The target was an MmgE/PrpD family protein from Mastigocoleus sp. MO_188.B34, possibly a single domain of it.

Target sequence (residues cited without a prefix): MNNEFTEWSQSLAEQAQKEVQQEIAMHKLNGQPIFYEEDNMLIMENPDGKRFEYRLEDGKVQIIRELDK

Starting antibody Fv (heavy chain H: and light chain L:, each numbered sequentially): VH: EVQLVESGGGLVQPGKSLKLSCEASGFPFGIFGMHWVRQAPGRGLESVAYINHNGSTTKYADAVKGRFTVSRDNAKNLLFLQMNILKSEDTAMYYCARITNQGGYWGQGTMVTVSS VL: DIQMTQSPSSLPASLGDRVTINCQASQDISDRLNWYQQKPGKAPKLLIYYADRLDDGVPSRFSGSGSGRDSSFTISSLESEDIGSYYCQQVFSSLSTFGPGTKLEIK

A model of the two together, with the target as the first chain:
């Protein structure tokens, strides 16, 4: 799971917004997590819909807690 | 890399309206919440508004509720602040920011002066 | 809204001093706290996030600590380039809020 957020963010930052939405959909179809921010939290969402707050340490995802709901 | 460029500031009379814009680049704008923060001359930082990544949630400081509206256009990487019924106490530098639990990235600001 | 206070509001100090700035929240914010330095005419610069983590490139003389309602920021040995205003920011709630700031001056 090294560099997942950094690669995800960099890949999306180089794309038009339409392509960003396509990349998100492709990750979900491939059973891969997606990453976004909500309420100042960095969130990783798994394909089963479970969400986690995480932080980056040396470019690597470190799970802090599972979010309710 | 991350770049936030505010525009639309200026001199405006009390009671009038002004719309600020912020153009974002260098990051995937549509997956981040965005913030407006202001600073009156010689004063501290004050949060004004928050909007989540898709615009479904907005939050406002009490001082601006009912007068200011934050919005975004993710297709164009734009963040907006509609400011209505401006008061002299709204005079400030207005910053566009991407703020998270891991810190914030800020634009250079655009100055709004509300004066007769 | 979560209200933030800071003390002191003004801090005259000498080069080489250890200086400490305190920040208090109106409720428990865990470690969801950033510290910023602001020079006149400039946007704030991030120093510390998650209460105690240094941003990349920030000198090791800066440190932060605390959680819950009380946090502090320390410069272990003040340098002339550290002059400016310092703000804590809670990021526990989506509308984040700032402390009123501390103006650090060389006396």
């Amino acid at each position: 799971m090294n560099n997942e957020f950094t690669e995800w963010s960099q890949s999306l930052a180089e794309q038009a917004q339409k392509e960003v939405q396509q990349e998100i959909a492709m990750h979900k179809l491939n059973g891969q997590p997606i990453f976004y921010e909500e309420d100042n939290m960095l969130i990783m969402e798994n394909p089963d819909g479970k969400r986690f707050e995480y932080r980056l340490e040396d470019g690597k995802v470190q799970i802090i807690r599972e979010l309710d709901k | 890399e991350v770049q936030l460029v505010e525009s639309g500031g200026g001199l405006v009379q009390p009671g009038k309206s002004l719309k600020l814009s912020c153009e974002a680049s260098g990051f995937p704008f549509g997956i981040f919440g965005m913030h407006w923060v202001r600073q009156a001359p010689g004063r501290g930082l004050e949060s004004v508004a928050y909007i989540n990544h898709n615009g479904s949630t907005t939050k406002y400081a009490d001082a601006v509720k009912g007068r200011f509206t934050v919005s975004r256009d993710n297709a164009k990487n734009l963040l907006f602040l509609q400011m209505n019924i401006l008061k002299s106490e709204d005079t400030a530098m207005y910053y566009c920011a991407r703020i998270t639990n891991q810190g914030g990235y800020w634009g250079q600001g655009t100055m709004v002066t509300v004066s007769s | 809204d979560i209200q933030m206070t800071q003390s002191p509001s003004s801090l005259p100090a000498s080069l080489g001093d250890r200086v400490t700035i305190n920040c208090q929240a109106s409720q428990d914010i865990s470690d969801r706290l950033n510290w910023y330095q602001q020079k006149p005419g400039k946007a704030p610069k991030l120093l510390i996030y998650y209460a105690d983590r240094l941003d990349d490139g920030v000198p090791s003389r800066f440190s932060g600590s605390g959680s819950g309602r009380d946090s502090s920021f320390t410069i272990s040995s003040l340098e002339s380039e550290d002059i400016g205003s310092y703000y804590c920011q809670q990021v526990f709630s989506s509308l984040s809020t700032f402390g009123p700031g501390t103006k650090l001056e060389i006396k």

All structures and outcomes were computed predictions, not measurements.

## Step 1: H:G33R and H:H35L

In CDR-H1, the backbone of H:G33 hydrogen-bonded to target E37, and H:H35 to target N40. Replacing both was predicted to weaken binding greatly, so the starting design remained the parent sequence. No reliable pose emerged. Arginine may have crowded E37, and leucine's side chain could not form a hydrogen bond.

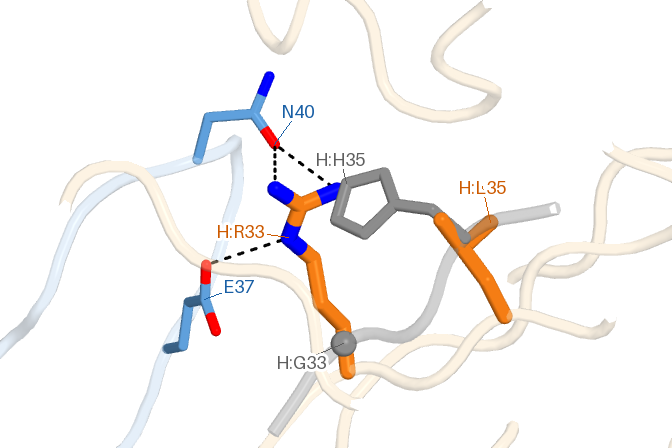
H:G33R and H:H35L near E37 and N40, with old side chains gray, new ones orange and target residues blue. Each close-up shows one of several predicted models, with close polar atoms joined by dashes; the text goes by what most predictions agree on, which may be fewer bonds.

## Step 2: L:S93D

L:S93 in CDR-L3 bonded to N40 through its backbone. Aspartate was predicted to be tolerated, with essentially no change, and was not adopted. The bond persisted, probably because it did not depend on the side chain.

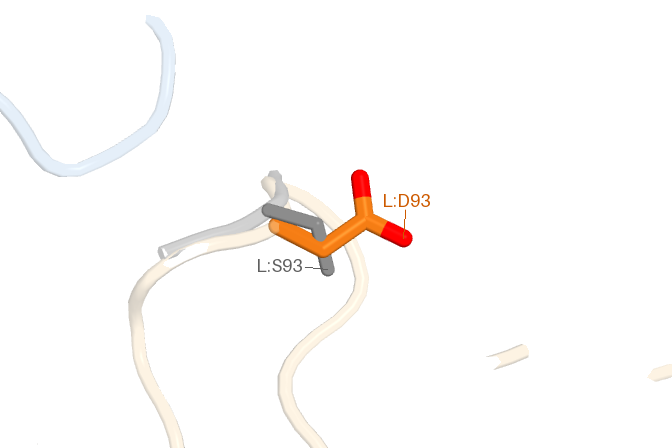
L:S93D, with no target residue close enough to be drawn.

## Step 3: H:T100G and L:S94Y

H:T100 in CDR-H3 rested against E37 and L42, and L:S94 in CDR-L3 against D39. Predicted affinity fell sharply, and the pair was discarded. The variant could not be placed confidently. Glycine may have removed useful packing, or tyrosine may have been too large beside the target's D39–N40 loop.

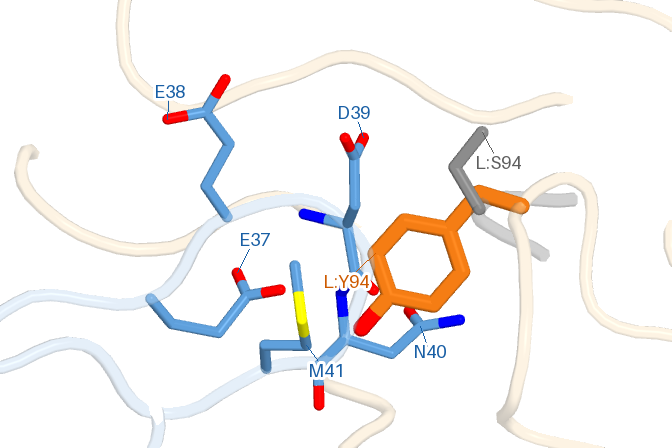
L:S94Y overlaid on the parent's pose, beside target residues E37 through M41.

## Step 4: H:Q102Y and L:V91S

H:Q102 in CDR-H3 lay against L42 and L56 and hydrogen-bonded to the L56 backbone. L:V91 in CDR-L3 packed against N40 and bonded to it through its own backbone. The substitutions were expected to hurt and were dropped. The pose was uncertain, but losing either glutamine's amide or valine's nonpolar surface could have contributed.

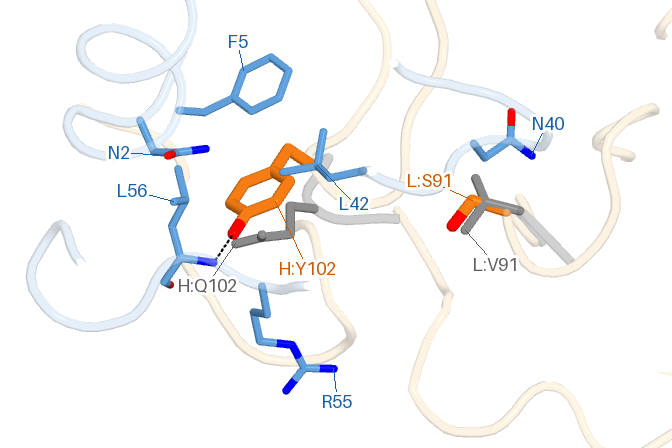
H:Q102Y and L:V91S with target residues including N40, L42, R55 and L56.

## Step 5: H:H53R

H:H53 in CDR-H2 leaned on Y36. Arginine was predicted to strengthen binding, and this variant became the parent sequence. It kept the Y36 contact and added a hydrogen bond to the E37 backbone and a salt bridge to E38, although H:Y50 lost its bond to the D39 backbone. A long, positive side chain apparently suited this acidic strand.

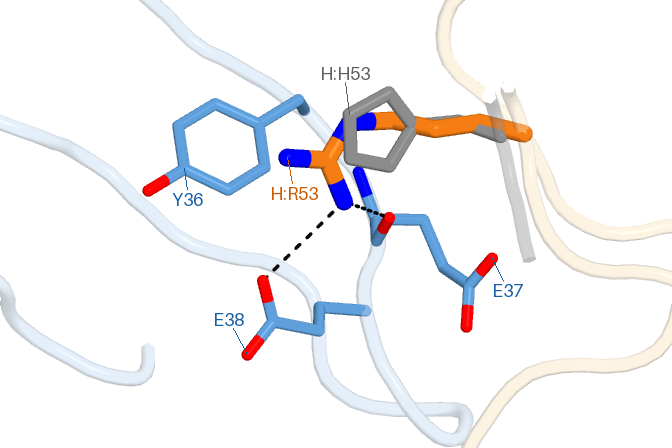
H:H53R beside Y36, E37 and E38.

## Step 6: H:F29Y and H:N101F

H:F29 in CDR-H1 only grazed Q17. H:N101 in CDR-H3 packed against N40, shared a backbone-to-backbone hydrogen bond with it, and bonded to E53. Predicted affinity increased, and both substitutions were carried forward.

H:Y29 remained peripheral. H:F101 kept the backbone bond and spread across N40, M41 and E53, while the L:S94 backbone gained a bond to N40. Broader packing by the ring was the likelier cause, though it was not tested alone.

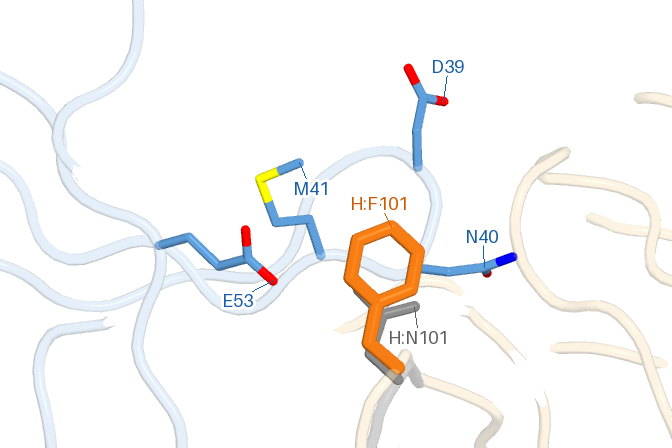
H:N101F with D39, N40, M41 and E53.

## Step 7: H:I31K

H:I31 in CDR-H1 packed against Y36, and its backbone paired with that of E37. Lysine was predicted to be severely damaging and was rejected. No dependable pose remained. Since lysine could still offer the same backbone bond, the likely problem was a flexible, charged side chain where a nonpolar one had met the aromatic ring.

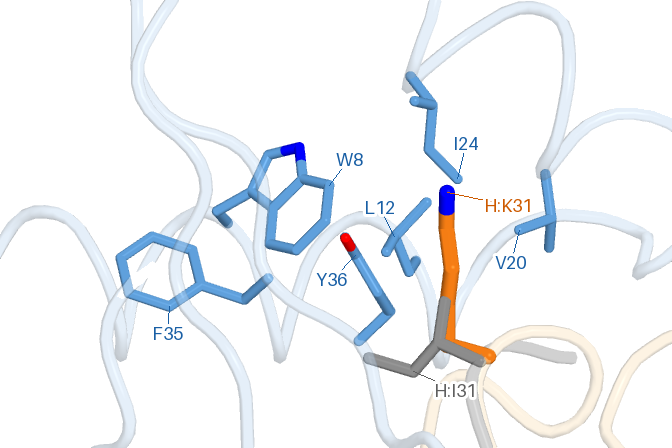
H:I31K overlaid on the parent's pose, near W8, L12, V20, I24, F35 and Y36.

## Step 8: H:F27I, H:G30E, L:Y50I and L:D56P

In CDR-H1, H:F27 had no stable contact and H:G30 brushed Q17. In CDR-L2, L:Y50 hydrogen-bonded to E53 and lay against R55 and I64, while L:D56 sat near the like-charged target D58. The set was expected to hurt badly and was not kept. No convincing pose was found. Losing the tyrosine was one plausible cause, but replacing glycine or introducing proline could also have distorted the loops.

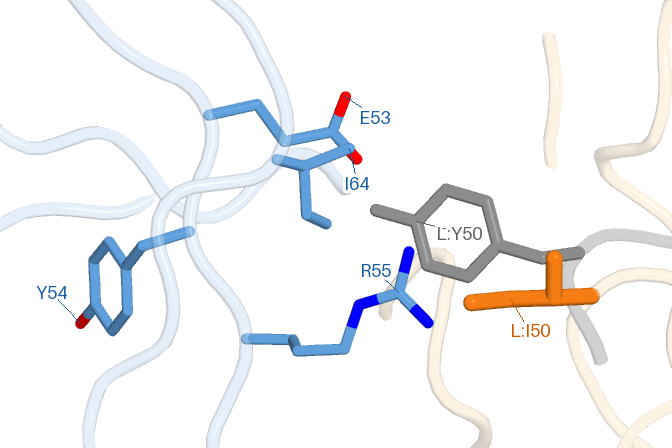
L:Y50I near E53, Y54, R55 and I64.

## Step 9: H:F27W, H:Y50V, H:R53N and L:Y49H

H:R53 engaged Y36, E37 and E38, whereas H:F27 had no lasting contact. H:Y50 in CDR-H2 skimmed E37, D39 and N40, and framework residue L:Y49 skimmed R55, L56 and E57. Predicted affinity was lower, leaving the parent sequence unchanged.

H:N53 only grazed E37, H:W27 grazed A13 and L:H49 grazed R55. H:V50 made no stable contact, and L:R53 lost its salt bridge to E57. Asparagine probably lacked arginine's reach and charge, although the other substitutions may have contributed.

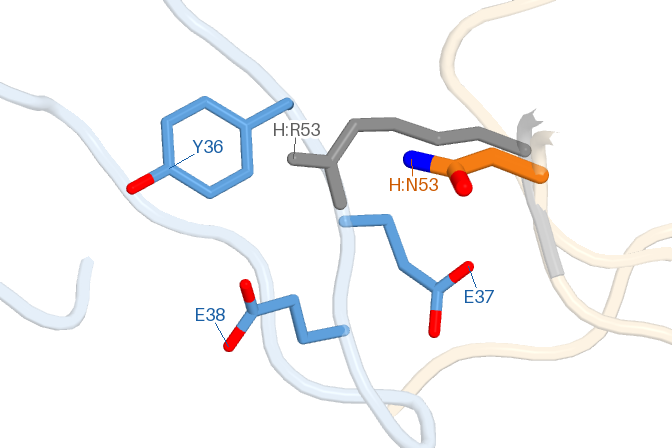
H:R53N beside Y36, E37 and E38.

## Step 10: H:Q102D

In the current parent, H:Q102 lay against R55 and L56 and bonded to the L56 backbone. Aspartate was predicted to weaken binding greatly and was discarded. It touched L42 and R55 but lost both interactions with L56, and L:R53 stopped packing against R55. The nearby positive charge evidently did not compensate, suggesting that glutamine's length and hydrogen-donating amide mattered more.

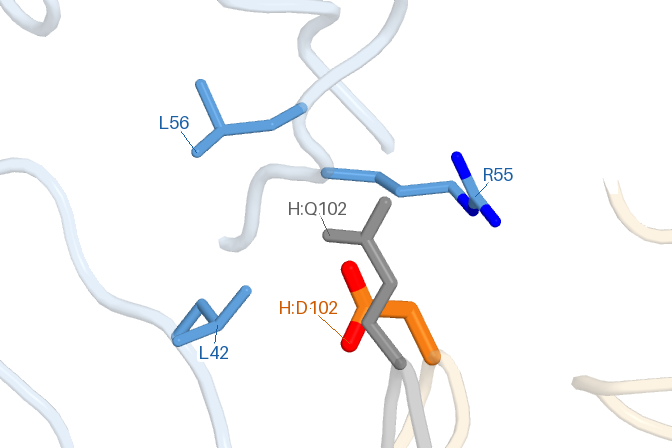
H:Q102D with L42, R55 and L56.

## Step 11: H:P28Y and H:T100I

H:P28 in CDR-H1 sat against the helical residues S9 and L12, and H:T100 against L42. Predicted affinity decreased steeply, so neither substitution was retained. The complex could not be modelled with confidence. Tyrosine may have crowded the helix or relaxed a loop shaped by proline, and isoleucine may also have fitted poorly.

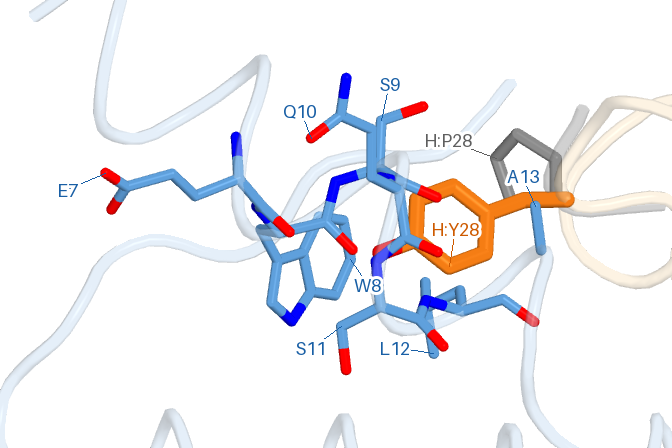
H:P28Y overlaid on the parent's pose, beside target residues E7 through A13.

## Step 12: H:G30R, H:I99N, L:Y50K and L:R53K

H:G30 lightly touched Q17, as H:I99 in CDR-H3 did N40. L:Y50 contacted E53, R55 and I64. L:R53 in CDR-L2 formed a salt bridge with E57 and packed against R55 despite their shared charge. The combination was predicted to be highly damaging and was dropped. It gave no trustworthy pose. Exchanging the tyrosine ring for a positive charge beside R55 was one possible cause among several.

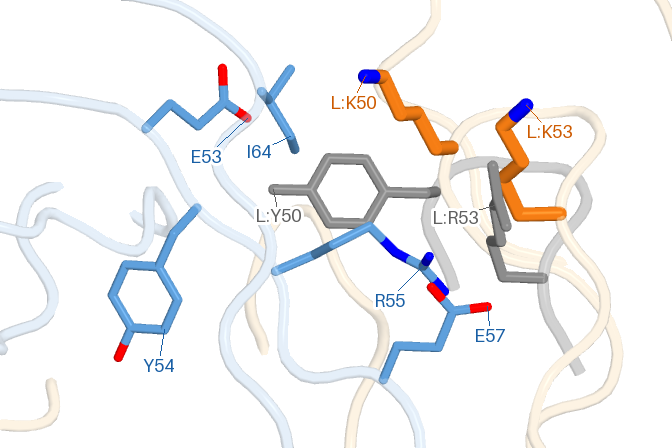
L:Y50K and L:R53K near E53, R55, E57 and I64.

## Step 13: H:R53F and L:R32Y

H:R53 contacted Y36, E37 and E38. L:R32 in CDR-L1 formed a salt bridge with E53, close to the positive R65. With both made aromatic, predicted affinity was much lower, and the parent sequence stood.

H:F53 retained only the Y36 packing, L:Y32 barely reached E53 and R65, and L:R53 lost its packing on R55. New bonds from H:Y50 to the D39 backbone and from H:N52 to E38 apparently could not make up for removing positive partners for the target's glutamates.

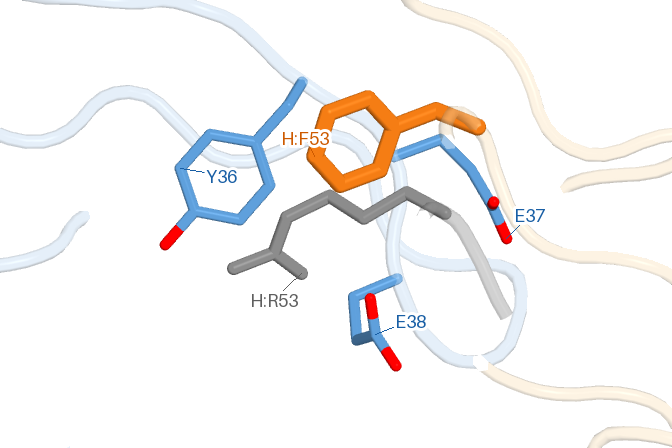
H:R53F beside Y36, E37 and E38.

## Step 14: H:T100I and H:F101N

H:T100 touched L42, while H:F101 covered N40, M41 and E53. This pair, which restored the original asparagine, was expected to hurt greatly and was rejected.

The pose shifted. H:I100 still touched L42, and H:N101 kept the N40 backbone bond and M41 contact while bonding to E53. However, its packing on N40 disappeared, as did that of H:Q102 on L56 and the L:S94 bond to N40. The ring may have helped seat the loop, but isoleucine could equally have displaced it.

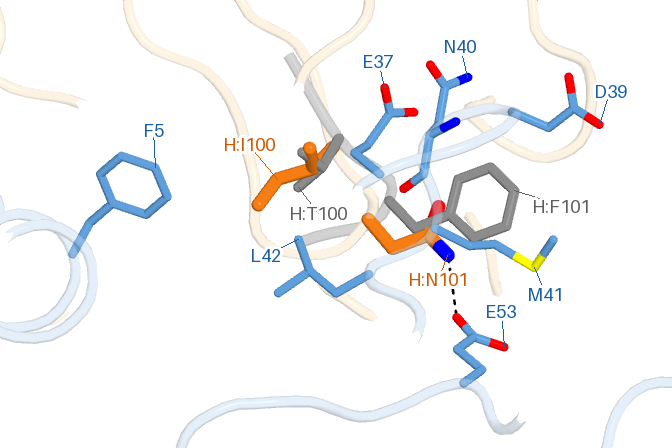
H:F101N and H:T100I with target residues including N40, M41, L42 and E53.

## Step 15: H:Q102Y and L:S94N

H:Q102 packed on R55 and L56 and bonded to the L56 backbone. L:S94 touched D39 and bonded through its backbone to N40. A large decrease in affinity was predicted, and the variant was set aside.

H:Y102 lay against L42 and R55 and bonded to the Y54 backbone instead. L:N94 bonded to N40 but left D39. The H:H35 bond to N40 vanished, along with the packing of H:T100 on L42 and L:Y50 on R55. The larger side chains probably unsettled their neighbours.

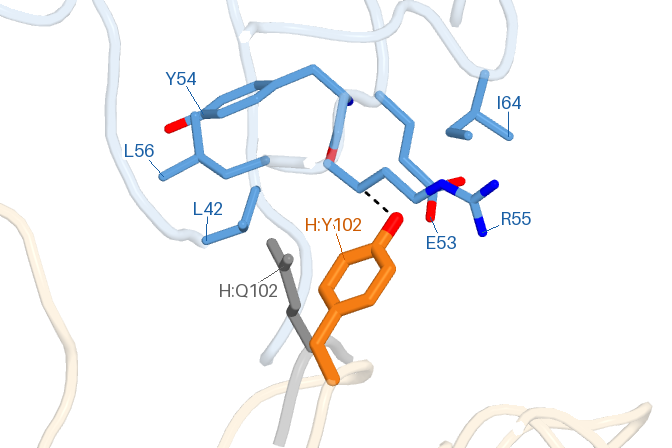
H:Q102Y with target residues including L42, Y54, R55 and L56.

## Step 16: H:T57S, L:R32K, L:R53K and L:S93K

H:T57 in CDR-H2 had no consistent contact. L:R32 paired with E53 near R65, L:R53 paired with E57 while lying against R55, and the L:S93 backbone bonded to N40. Together the substitutions were predicted to be advantageous, and they defined the new parent sequence.

L:K32 kept the E53 salt bridge without the close approach to R65, L:K93 kept the backbone bond, and H:S57 still made no stable contact. H:Y50 regained its bond to the D39 backbone. However, L:K53 lost its E57 bridge and R55 packing while staying near that positive charge, H:R53 lost its E38 bridge, and L:Y50 left I64. Reduced repulsion from R65 may have helped, but the contacts did not clearly explain the gain.

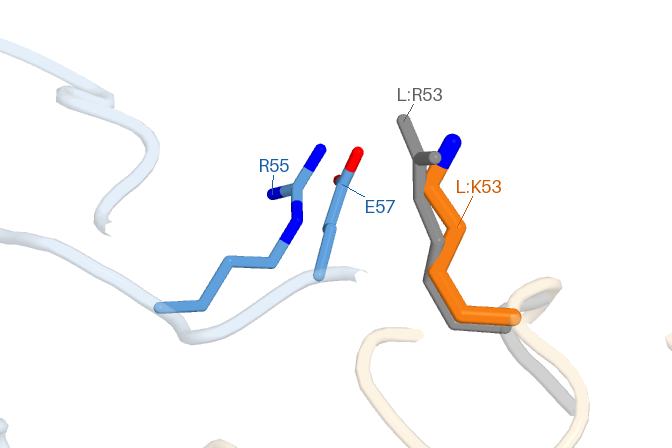
L:R53K near R55 and E57.

## Step 17: H:Y29D, H:F101S, L:Y49T and L:Y50R

H:Y29 had no steady contact, and L:Y49 brushed R55 and L56. H:F101 covered N40, M41 and E53, while L:Y50 bonded to E53 and packed on R55. Removing these aromatic side chains was predicted to weaken binding severely, so the parent sequence was kept. No credible pose resulted. Lost packing and a new positive charge beside R55 were both plausible causes.

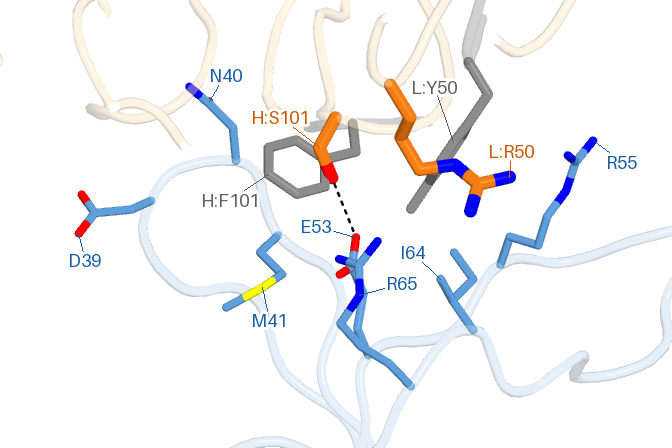
H:F101S and L:Y50R with target residues including N40, M41, E53 and R55.

## Final design and target preferences

The best design came from step 16: VH: EVQLVESGGGLVQPGKSLKLSCEASGFPYGIFGMHWVRQAPGRGLESVAYINRNGSSTKYADAVKGRFTVSRDNAKNLLFLQMNILKSEDTAMYYCARITFQGGYWGQGTMVTVSS VL: DIQMTQSPSSLPASLGDRVTINCQASQDISDKLNWYQQKPGKAPKLLIYYADKLDDGVPSRFSGSGSGRDSSFTISSLESEDIGSYYCQQVFKSLSTFGPGTKLEIK

It carried H:F29Y, H:H53R, H:T57S, H:N101F, L:R32K, L:R53K and L:S93K. Its predicted affinity was far higher than that of the starting design, and its interface was modelled with moderate confidence.

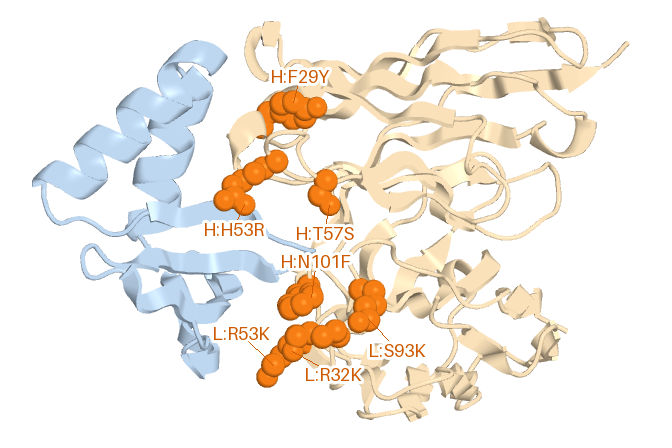
The final complex, with the target pale blue, the binder pale orange and side chains that differ from the start as orange spheres.

The predictions favored a binder that gripped the target's Y36–L42 stretch and neighbouring E53–L56 strand. Single substitutions gave the clearest guidance: nonpolar isoleucine at H:31 against Y36 and, finally, W8; long, positive arginine at H:53 reaching the E37 backbone; and glutamine at H:102 bonding to the L56 backbone. L:93 contributed through its backbone and accepted either charge.

Combined substitutions suggested, less firmly, an aromatic ring at H:101 over N40 and M41, a positive residue at L:32 for E53, and tyrosine at L:50 between E53 and R55. They also favored retaining H:P28 against the helix, H:G33 at E37, H:T100 at L42, and H:H35, L:V91 and L:S94 around N40.

The predictions argued against lysine at H:31, aspartate at H:102 and, more tentatively, added bulk at H:28, H:33, H:100, H:102 or L:94. The salt bridges to E38 and E57 appeared dispensable, whereas the backbone hydrogen bonds involving E37, N40 and L56 persisted through every improvement.